# Redesigning a three-helix minibinder, one mutant at a time

Our target is a cullin neddylation domain-containing protein from Metazoa.

Target sequence: GVKIQTVAAKGESEPERKETRNKVDEDRRHEIEAALVRIMKARKRMPHNLLVSDVTLQLKSRFLPSPVFIKKRIEGLIEREYLARTPEDRKIYIYLA

Starting binder: PPFSEKEQALANAAAAIWNAIDEIEDSDDYGDDDDDEDDEEIERLFARFQELYQYFRDNGLDDVFDAALEEARQ

Folding the sequences together gives this model.
């Protein structure tokens, strides 16, 4: 038999609104992550608050990123092993290549 | 000294803001809650920090600013 793929997105009236916002947030996530990688690749080692400030400066002509969102992006990059926290100071990040 | 007494005072203010942000973000319950008060406080503190950071960057003093902040983390 042929496997028929039906509409899985049932009851998505609220998720449709969230999907639109999530698409904007996802675009901004990518811009934040790209800026984070650019900065960390150049600097190799940065404290958290300075990294957040540099990302904000790079993106200010496009949008004003929230420091809360930037921290979540940093944590995602650490989980994906693009960045690491130093063992001596968890507020300092290093670039992993 | 690498910068004036005024610049040192501004860097010390930025370091105090830095530590305040860190204390909120290091809280065990931060990030797990929908606590808009903590997020709003971080955004307010960061806005002030960013103004100071911008001042040092505009005046070509970002290296000395970084050094003052590194000292304040001690």
């Amino acid at each position: 038999g042929v496997k028929i793929q039906t509409v899985a997105a049932k009851g998505e009236s609220e998720p449709e609104r969230k999907e639109t916002r999530n698409k904007v947030d996802e675009d901004r996530r990518h811009e934040i992550e790209a800026a984070l990688v650019r900065i960390m690749k150049a600097r190799k080692r940065m404290p958290h608050n300075l990294l957040v400030s540099d990302v904000t400066l790079q993106l200010k002509s496009r949008f004003l990123p929230s420091p809360v969102f930037i921290k979540k992006r940093i944590e995602g990059l650490i989980e994906r092993e693009y960045l690491a926290r130093t063992p001596e100071d968890r507020k300092i990040y290093i670039y992993l290549a | 000294p690498p910068f004036s007494e005024k610049e040192q005072a501004l860097a010390n203010a930025a370091a105090a803001i830095w530590n305040a942000i860190d204390e909120i973000e290091d809280s065990d319950d931060y990030g797990d809650d929908d606590d808009d008060e903590d997020d709003e406080e971080i955004e307010r503190l960061f806005a002030r920090f960013q103004e100071l950071y911008q001042y040092f960057r505009d005046n070509g003093l970002d290296d000395v600013f970084d050094a003052a902040l590194e000292e304040a983390r001690q």

Whether binding improves or worsens is judged here by how a structure prediction model rates the interface; the structures are computed too, and nothing has been measured in the lab.

## 1. A9E/E25F/D39K/F46A

Our model suggests that A9E/E25F/D39K/F46A, four mutations made together, severely hinders recognition of the target. The running best remains the starting binder.

There, A9 on helix 1 has no steady target contact, while E25, also on helix 1, forms a salt bridge with target K71. On helix 2, D39 rests against target V68, and F46 sits among target V52, S53, T56 and P67. For the mutant, the model settles on no reliable pose, so the new contacts can't be read. E25F gives up a charge that suits a lysine, and F46A removes a large aromatic ring. Either could plausibly hurt, but the group doesn't tell us which does.

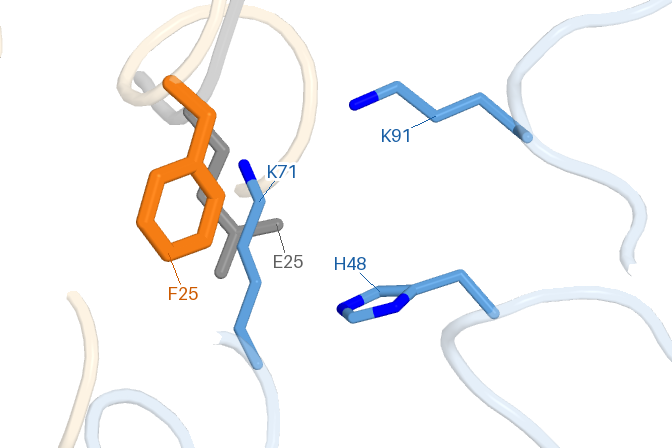
E25F laid onto the earlier design's pose, with the old side chain gray, the new one orange, and target residues H48, K71 and K91 blue. These views use one predicted model apiece and draw its polar contacts as dashes; the text follows the consensus of the predictions, so the two can differ.

## 2. Q50T

Note: Q50T is expected to strengthen the complex with the target, and by a wide margin. The mutant becomes the running best.

Position 50 is on helix 2, facing the target helix that carries S53. Q50 hydrogen-bonds to S53, both to its side chain and to its backbone, and lies against S53 and T56. T50 keeps a hydrogen bond to S53 and now touches S53 and L57. Nearby, F46 gains contact with target N49, although E25 loses its salt bridge with K71. A shorter side chain that still offers a hydroxyl probably fits this spot better than the long glutamine.

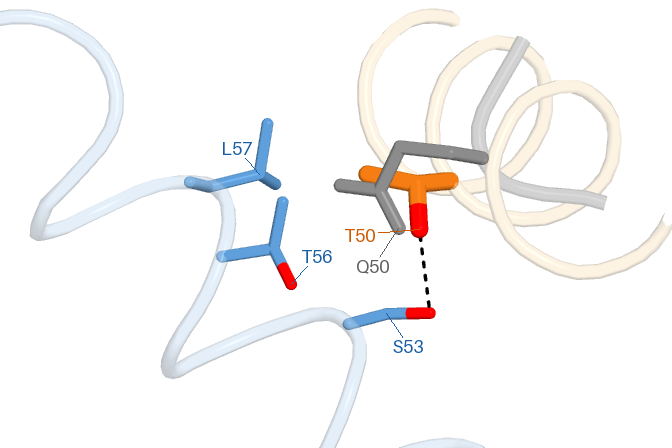
Q50T, shown with target residues S53, T56 and L57.

## 3. E5P

With E5P introduced, the predicted affinity of the binder for the target holds steady. The running best keeps E5.

This position is near the start of helix 1, and neither the glutamate nor the proline has a steady contact with the target. The likely reading is simple: this residue is not part of the interface, so changing it alters little there.

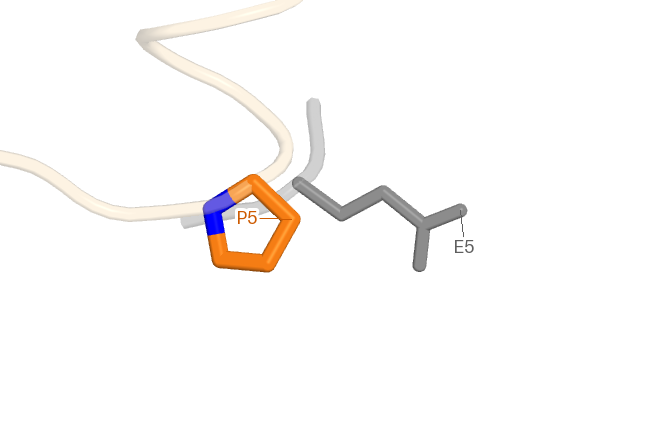
E5P, with no target residue close enough to be drawn.

## 4. D26N/D39S/F46R/F49Y

Once D26N/D39S/F46R/F49Y is introduced, the binder becomes, by prediction, a far weaker binder. The running best stays in place.

In the running best, D26 on helix 1 forms a salt bridge with target K91. On helix 2, D39 touches V68, F46 lies against N49, V52 and P67, and F49 against N49, L50 and S53. The mutant yields no pose we can trust, so its contacts are unknown. F46R puts a positive charge where an aromatic ring met a largely nonpolar surface, which is a reasonable suspect. Still, four mutations arrive together and share the blame.

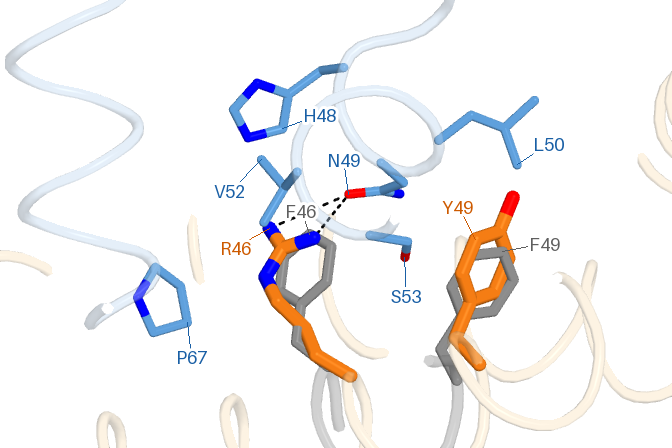
F46R and F49Y, shown with target residues H48, N49, L50, V52, S53 and P67.

## 5. I42A/T50W/Q54V/Q74E

Our model suggests that I42A/T50W/Q54V/Q74E strongly hinders recognition of the target. We return to the running best.

Three of these residues are on helix 2. I42 rests against target P67, T50 hydrogen-bonds to S53, and Q54 hydrogen-bonds to K60 while lying against L57. Q74, in the loop at the end of the chain, has no steady contact. Again the mutant has no dependable pose. Tryptophan is much bulkier than threonine and valine cannot hydrogen-bond through its side chain, so both may be poor replacements, but nothing here separates them.

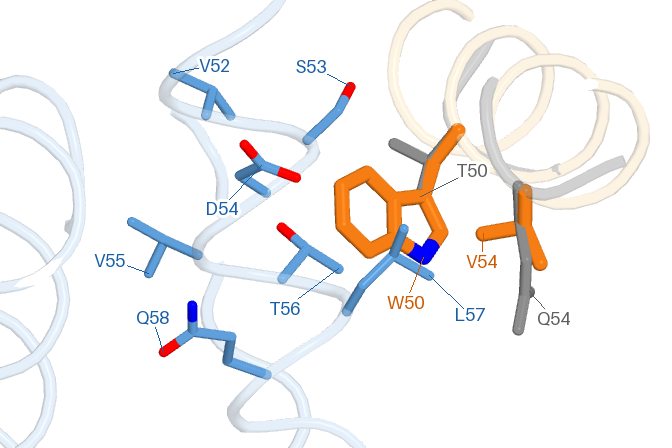
T50W and Q54V laid onto the earlier design's pose, with target residues V52, S53, D54, V55, T56, L57 and Q58.

## 6. V64A

Note: V64A is expected to leave the complex with the target unchanged. The running best keeps V64.

V64 is on helix 3 and has no steady target contact, and A64 has none either. The one change at the interface is elsewhere: E25 loses a hydrogen bond to target H48. The prediction hardly responds, so that bond is probably not decisive.

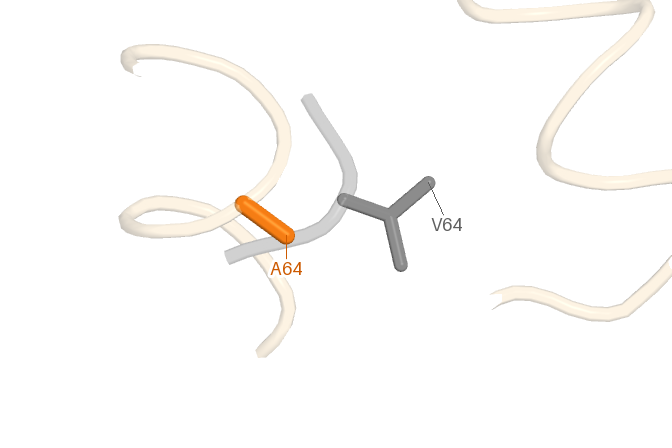
V64A, with no target residue close enough to be drawn.

## 7. D22L

With D22L introduced, the predicted affinity of the binder for the target falls. The running best is unchanged.

D22, on helix 1, hydrogen-bonds to target N49 and forms a salt bridge with K91. L22 still rests against N49 but has no contact with K91, and the binder sits in a different pose. Leucine has no charge to offer a lysine, which probably accounts for part of the loss.

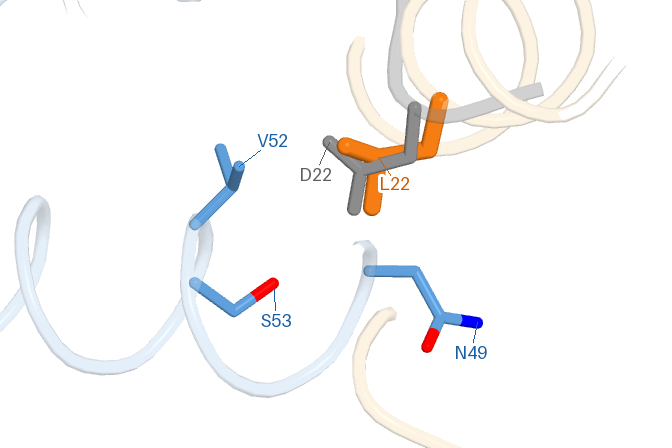
D22L, with the old binder laid onto the new pose, and target residues N49, V52 and S53.

## 8. I21L

Once I21L is introduced, the binder is predicted to be neither tighter nor weaker. I21 stays in the running best.

I21 is next door on helix 1, where it only grazes target N49. L21 makes a firmer contact with the same residue. Around it, charges trade partners: E25 gains a salt bridge with K71, while D22 loses its own with K91. These are similar nonpolar side chains of equal size, so a small effect is no surprise.

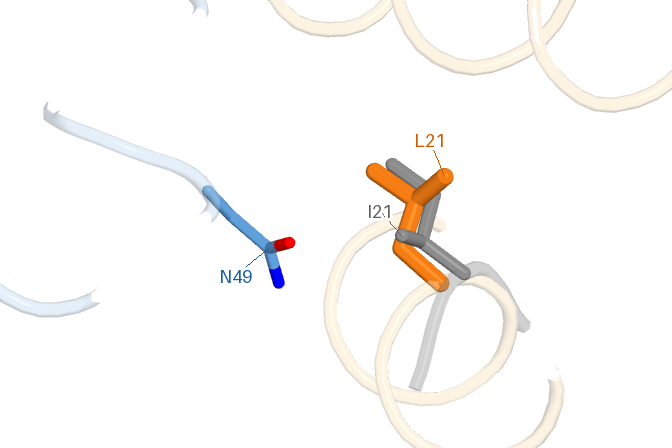
I21L, shown with target residue N49.

## 9. F46K

Our model suggests that F46K, on its own, greatly hinders recognition of the target. The running best keeps F46.

In the middle of helix 2, F46 lies against target N49, V52 and P67. K46 holds on to P67 alone. D39 and I42 on the same helix also lose their contacts with V68 and P67, while D66 on helix 3 gains a salt bridge with R43, which doesn't rescue the prediction. A charged, flexible chain is likely a poor substitute for an aromatic ring against V52 and P67.

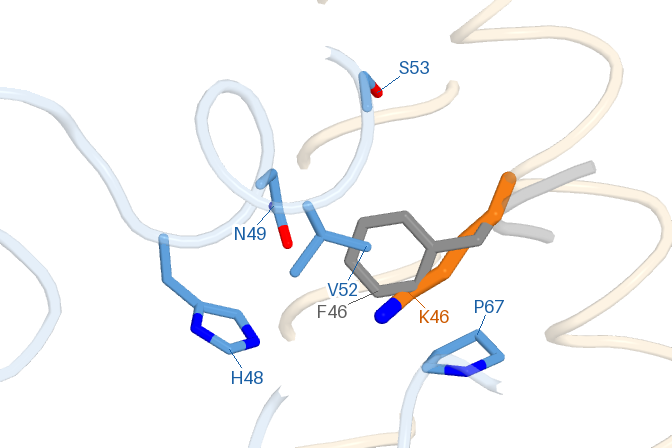
F46K, shown with target residues H48, N49, V52, S53 and P67.

## 10. D22W

Note: D22W is expected to weaken the complex with the target. The running best retains D22.

This is our second look at position 22. W22 still lies against target K91, but the salt bridge with K91 and the hydrogen bond to N49 are gone, and D26 loses its salt bridge with K91 too. Like leucine, tryptophan lacks the negative charge, and here its extra surface does not seem to make up for that.

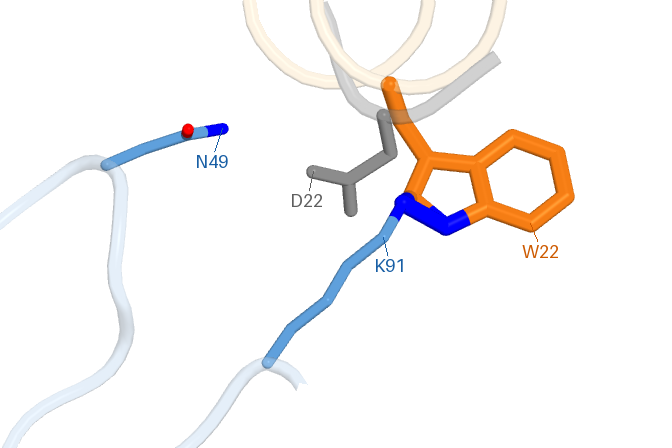
D22W, shown with target residues N49 and K91.

## 11. D26H

With D26H introduced, the predicted affinity of the binder for the target holds steady. The running best keeps D26.

One turn further along helix 1, D26 forms a salt bridge with target K91. H26 makes only a faint contact with that lysine, and E43 on helix 2 loses its contact with P67. On paper that is a loss, yet the prediction barely moves. This salt bridge is probably less important than it looks.

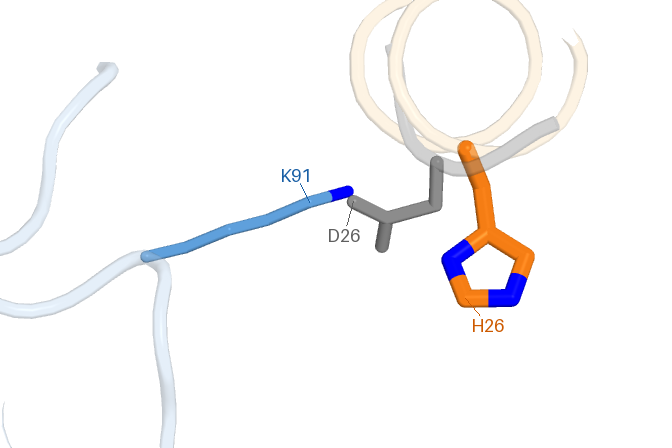
D26H, shown with target residue K91.

## 12. E43P/F46M/F49V/F65N

Once E43P/F46M/F49V/F65N is introduced, the binder becomes, by prediction, a far weaker binder. The running best stands.

On helix 2, E43 touches target P67, F46 lies against N49, V52 and P67, and F49 against N49, L50 and S53. F65 on helix 3 just reaches L50. The mutant has no pose firm enough to read. Three aromatic rings disappear at once, and proline tends to disrupt a helix, so there are several plausible causes and no way to choose among them.

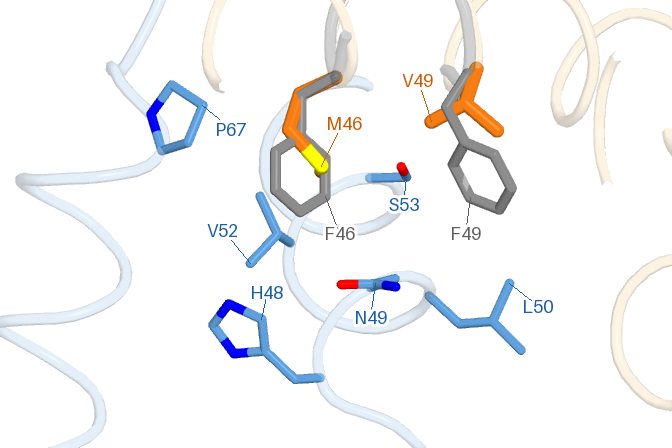
F46M and F49V laid onto the earlier design's pose, with target residues H48, N49, L50, V52, S53 and P67.

## 13. D26T/E43H/F46S/L69F

Our model suggests that D26T/E43H/F46S/L69F hinders recognition of the target by a large margin. None of the four is carried forward.

This time the contacts can be read. T26 has only weak contact with target R90 and K91, in place of D26's salt bridge with K91. H43 still rests against P67, as E43 does. S46 also touches P67 but loses N49 and V52, and F69 on helix 3 has no steady contact. The small, polar serine probably leaves much of F46's nonpolar contact unfilled, though the mutations were not tested apart.

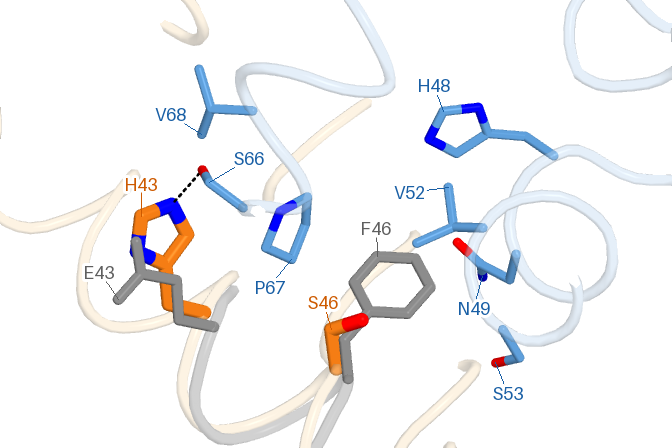
F46S and E43H, shown with target residues H48, N49, V52, S53, S66, P67 and V68.

## 14. Y53H

Note: Y53H is expected to strengthen the complex with the target. The mutant takes over as the running best.

Y53, on helix 2, touches target L50, S53, D54 and L57 and hydrogen-bonds to D54. H53 gives up L50 and the bond to D54, but hydrogen-bonds to S53 and stays against S53, D54 and L57. Elsewhere, F65 now meets L50 and D66 pairs with R43. The contacts at position 53 alone don't explain the gain.

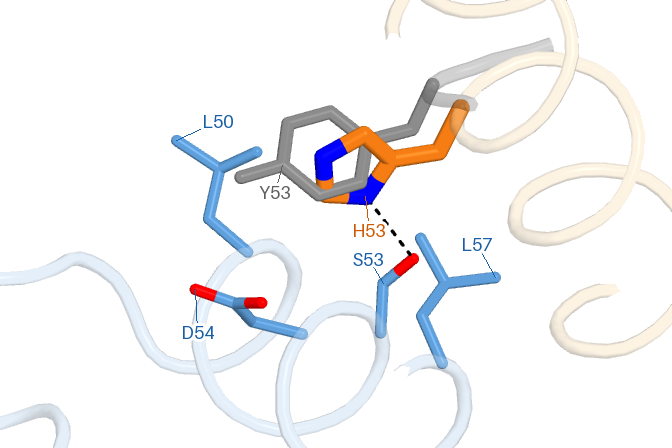
Y53H, shown with target residues L50, S53, D54 and L57.

## 15. R57W

With R57W introduced, the predicted affinity of the binder for the target falls. The running best keeps R57.

Near the end of helix 2, R57 forms a salt bridge with target D54 and lies against L57. W57 has no steady contact with the target at all. Losing a positive charge opposite an aspartate is the likely cost.

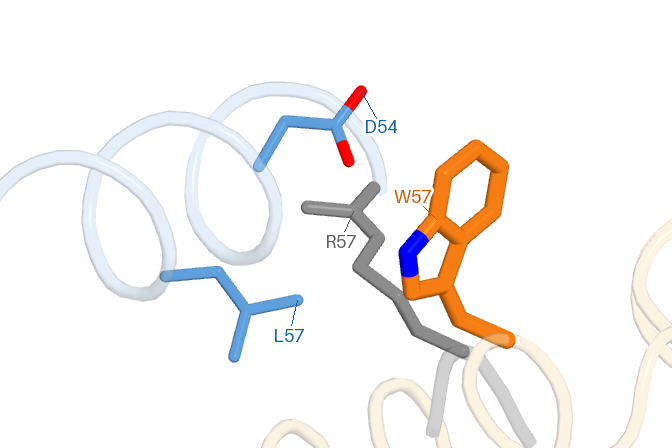
R57W, shown with target residues D54 and L57.

## 16. T50S

Once T50S is introduced, the binder is predicted to be neither tighter nor weaker. T50 remains in the running best.

T50 hydrogen-bonds to target S53 and touches T56 and L57. S50 keeps the hydrogen bond but loses both of those contacts. Both side chains are small and carry a hydroxyl, and that shared character may be what counts here.

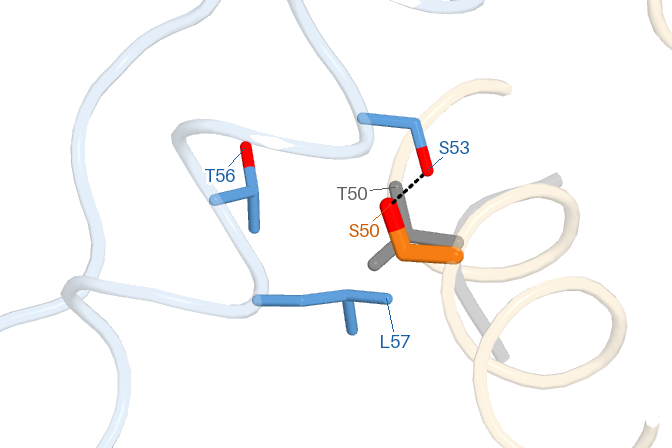
T50S, shown with target residues S53, T56 and L57.

## 17. D26W

Our model suggests that D26W does not affect recognition of the target. D26 stays.

W26 swaps the salt bridge with target K91 for broad contact with H48, K71, R90 and K91, and its backbone hydrogen-bonds to R90. E25 regains its salt bridge with K71, while D22 loses contact with K91 and D66 loses R43. Gains and losses seem to offset each other. As with D26H, the prediction tolerates losing this charge.

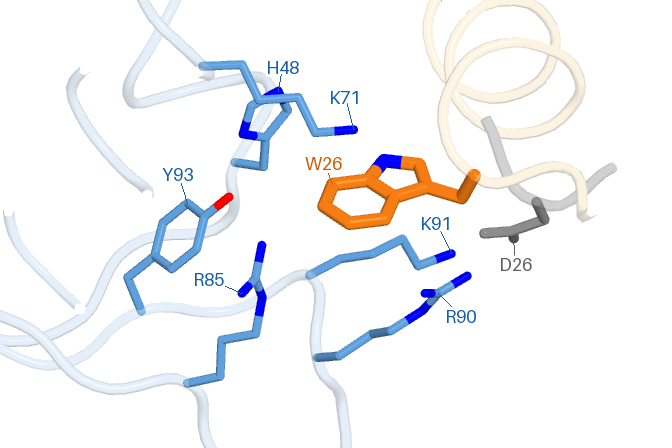
D26W, shown with target residues H48, K71, R85, R90, K91 and Y93.

## 18. F49V

Note: F49V is expected to weaken the complex with the target considerably. The running best keeps F49.

F49, on helix 2, rests against target L50 and S53. V49 has only slight contact with S53. The loss spreads: W18 on helix 1 lets go of P47 and L50, and T50 loses its hydrogen bond to S53. Valine is smaller and has no ring, so it probably cannot cover L50 as phenylalanine does.

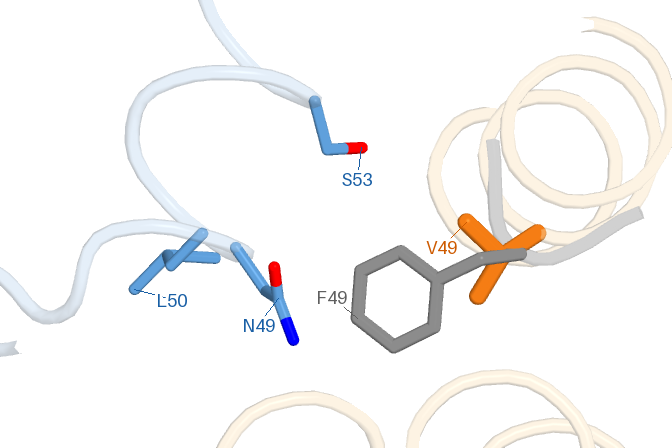
F49V, shown with target residues N49, L50 and S53.

## 19. W18N/D39I/H53Y/D62M

With W18N/D39I/H53Y/D62M introduced, the predicted affinity of the binder for the target rises. This mutant becomes the running best.

On helix 1, W18 touches target P47, N49 and L50, whereas N18 hydrogen-bonds to N49. On helix 2, I39 stays against V68, as D39 does, now as a nonpolar partner for a nonpolar residue. Y53 recovers L50 and the hydrogen bond to D54. Position 62, on helix 3, has no steady contact before or after. Y30, in a loop, also gains V68. The gain belongs to the set; no single mutation can claim it.

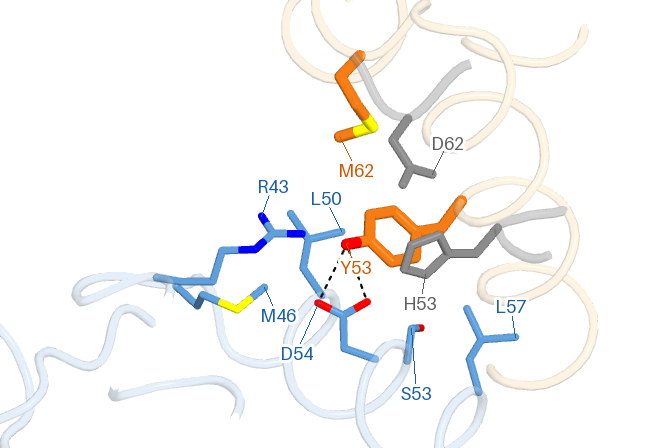
H53Y and D62M, shown with target residues R43, M46, L50, S53, D54 and L57.

## The overall best

The last mutant is the overall best, predicted to be far better than the starting binder. It differs from the start by W18N, D39I, Q50T and D62M; position 53 is tyrosine again.

Final binder: PPFSEKEQALANAAAAINNAIDEIEDSDDYGDDDDDEDIEEIERLFARFTELYQYFRDNGLMDVFDAALEEARQ

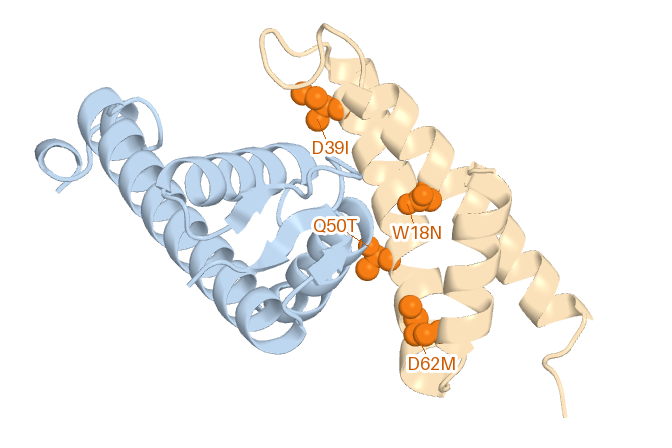
The whole final complex, with the target pale blue, the binder pale orange, and the side chains that differ from the start shown as orange spheres.

## What this target wants from a binder

The predictions favor a helix 2 that carries most of the interface. Position 46 wants a phenylalanine against target N49, V52 and P67: lysine alone is costly, and alanine, arginine, methionine and serine all appear in groups that fail. Position 49 wants phenylalanine over L50, since valine alone is costly.

Position 50 favors a small side chain with a hydroxyl near S53. Threonine and serine are predicted to do equally well, and threonine far better than glutamine. Position 57 favors arginine, opposite D54. Position 53 is less settled: histidine beats tyrosine when tested alone, yet tyrosine returns in the group that gives the best design.

On helix 1, keep the acid at 22, near N49 and K91; leucine and tryptophan are both predicted to be worse. The acid at 26 looks optional, since histidine and tryptophan each leave the prediction unchanged. Asparagine at 18 and isoleucine at 39 are promising but were tested only as part of a group.

What to avoid, then, is charge at position 46, a shrunken side chain at 49, and the loss of charge at 22 or 57. Positions 5 and 64, which have no steady target contact, offer little to gain from the substitutions tried.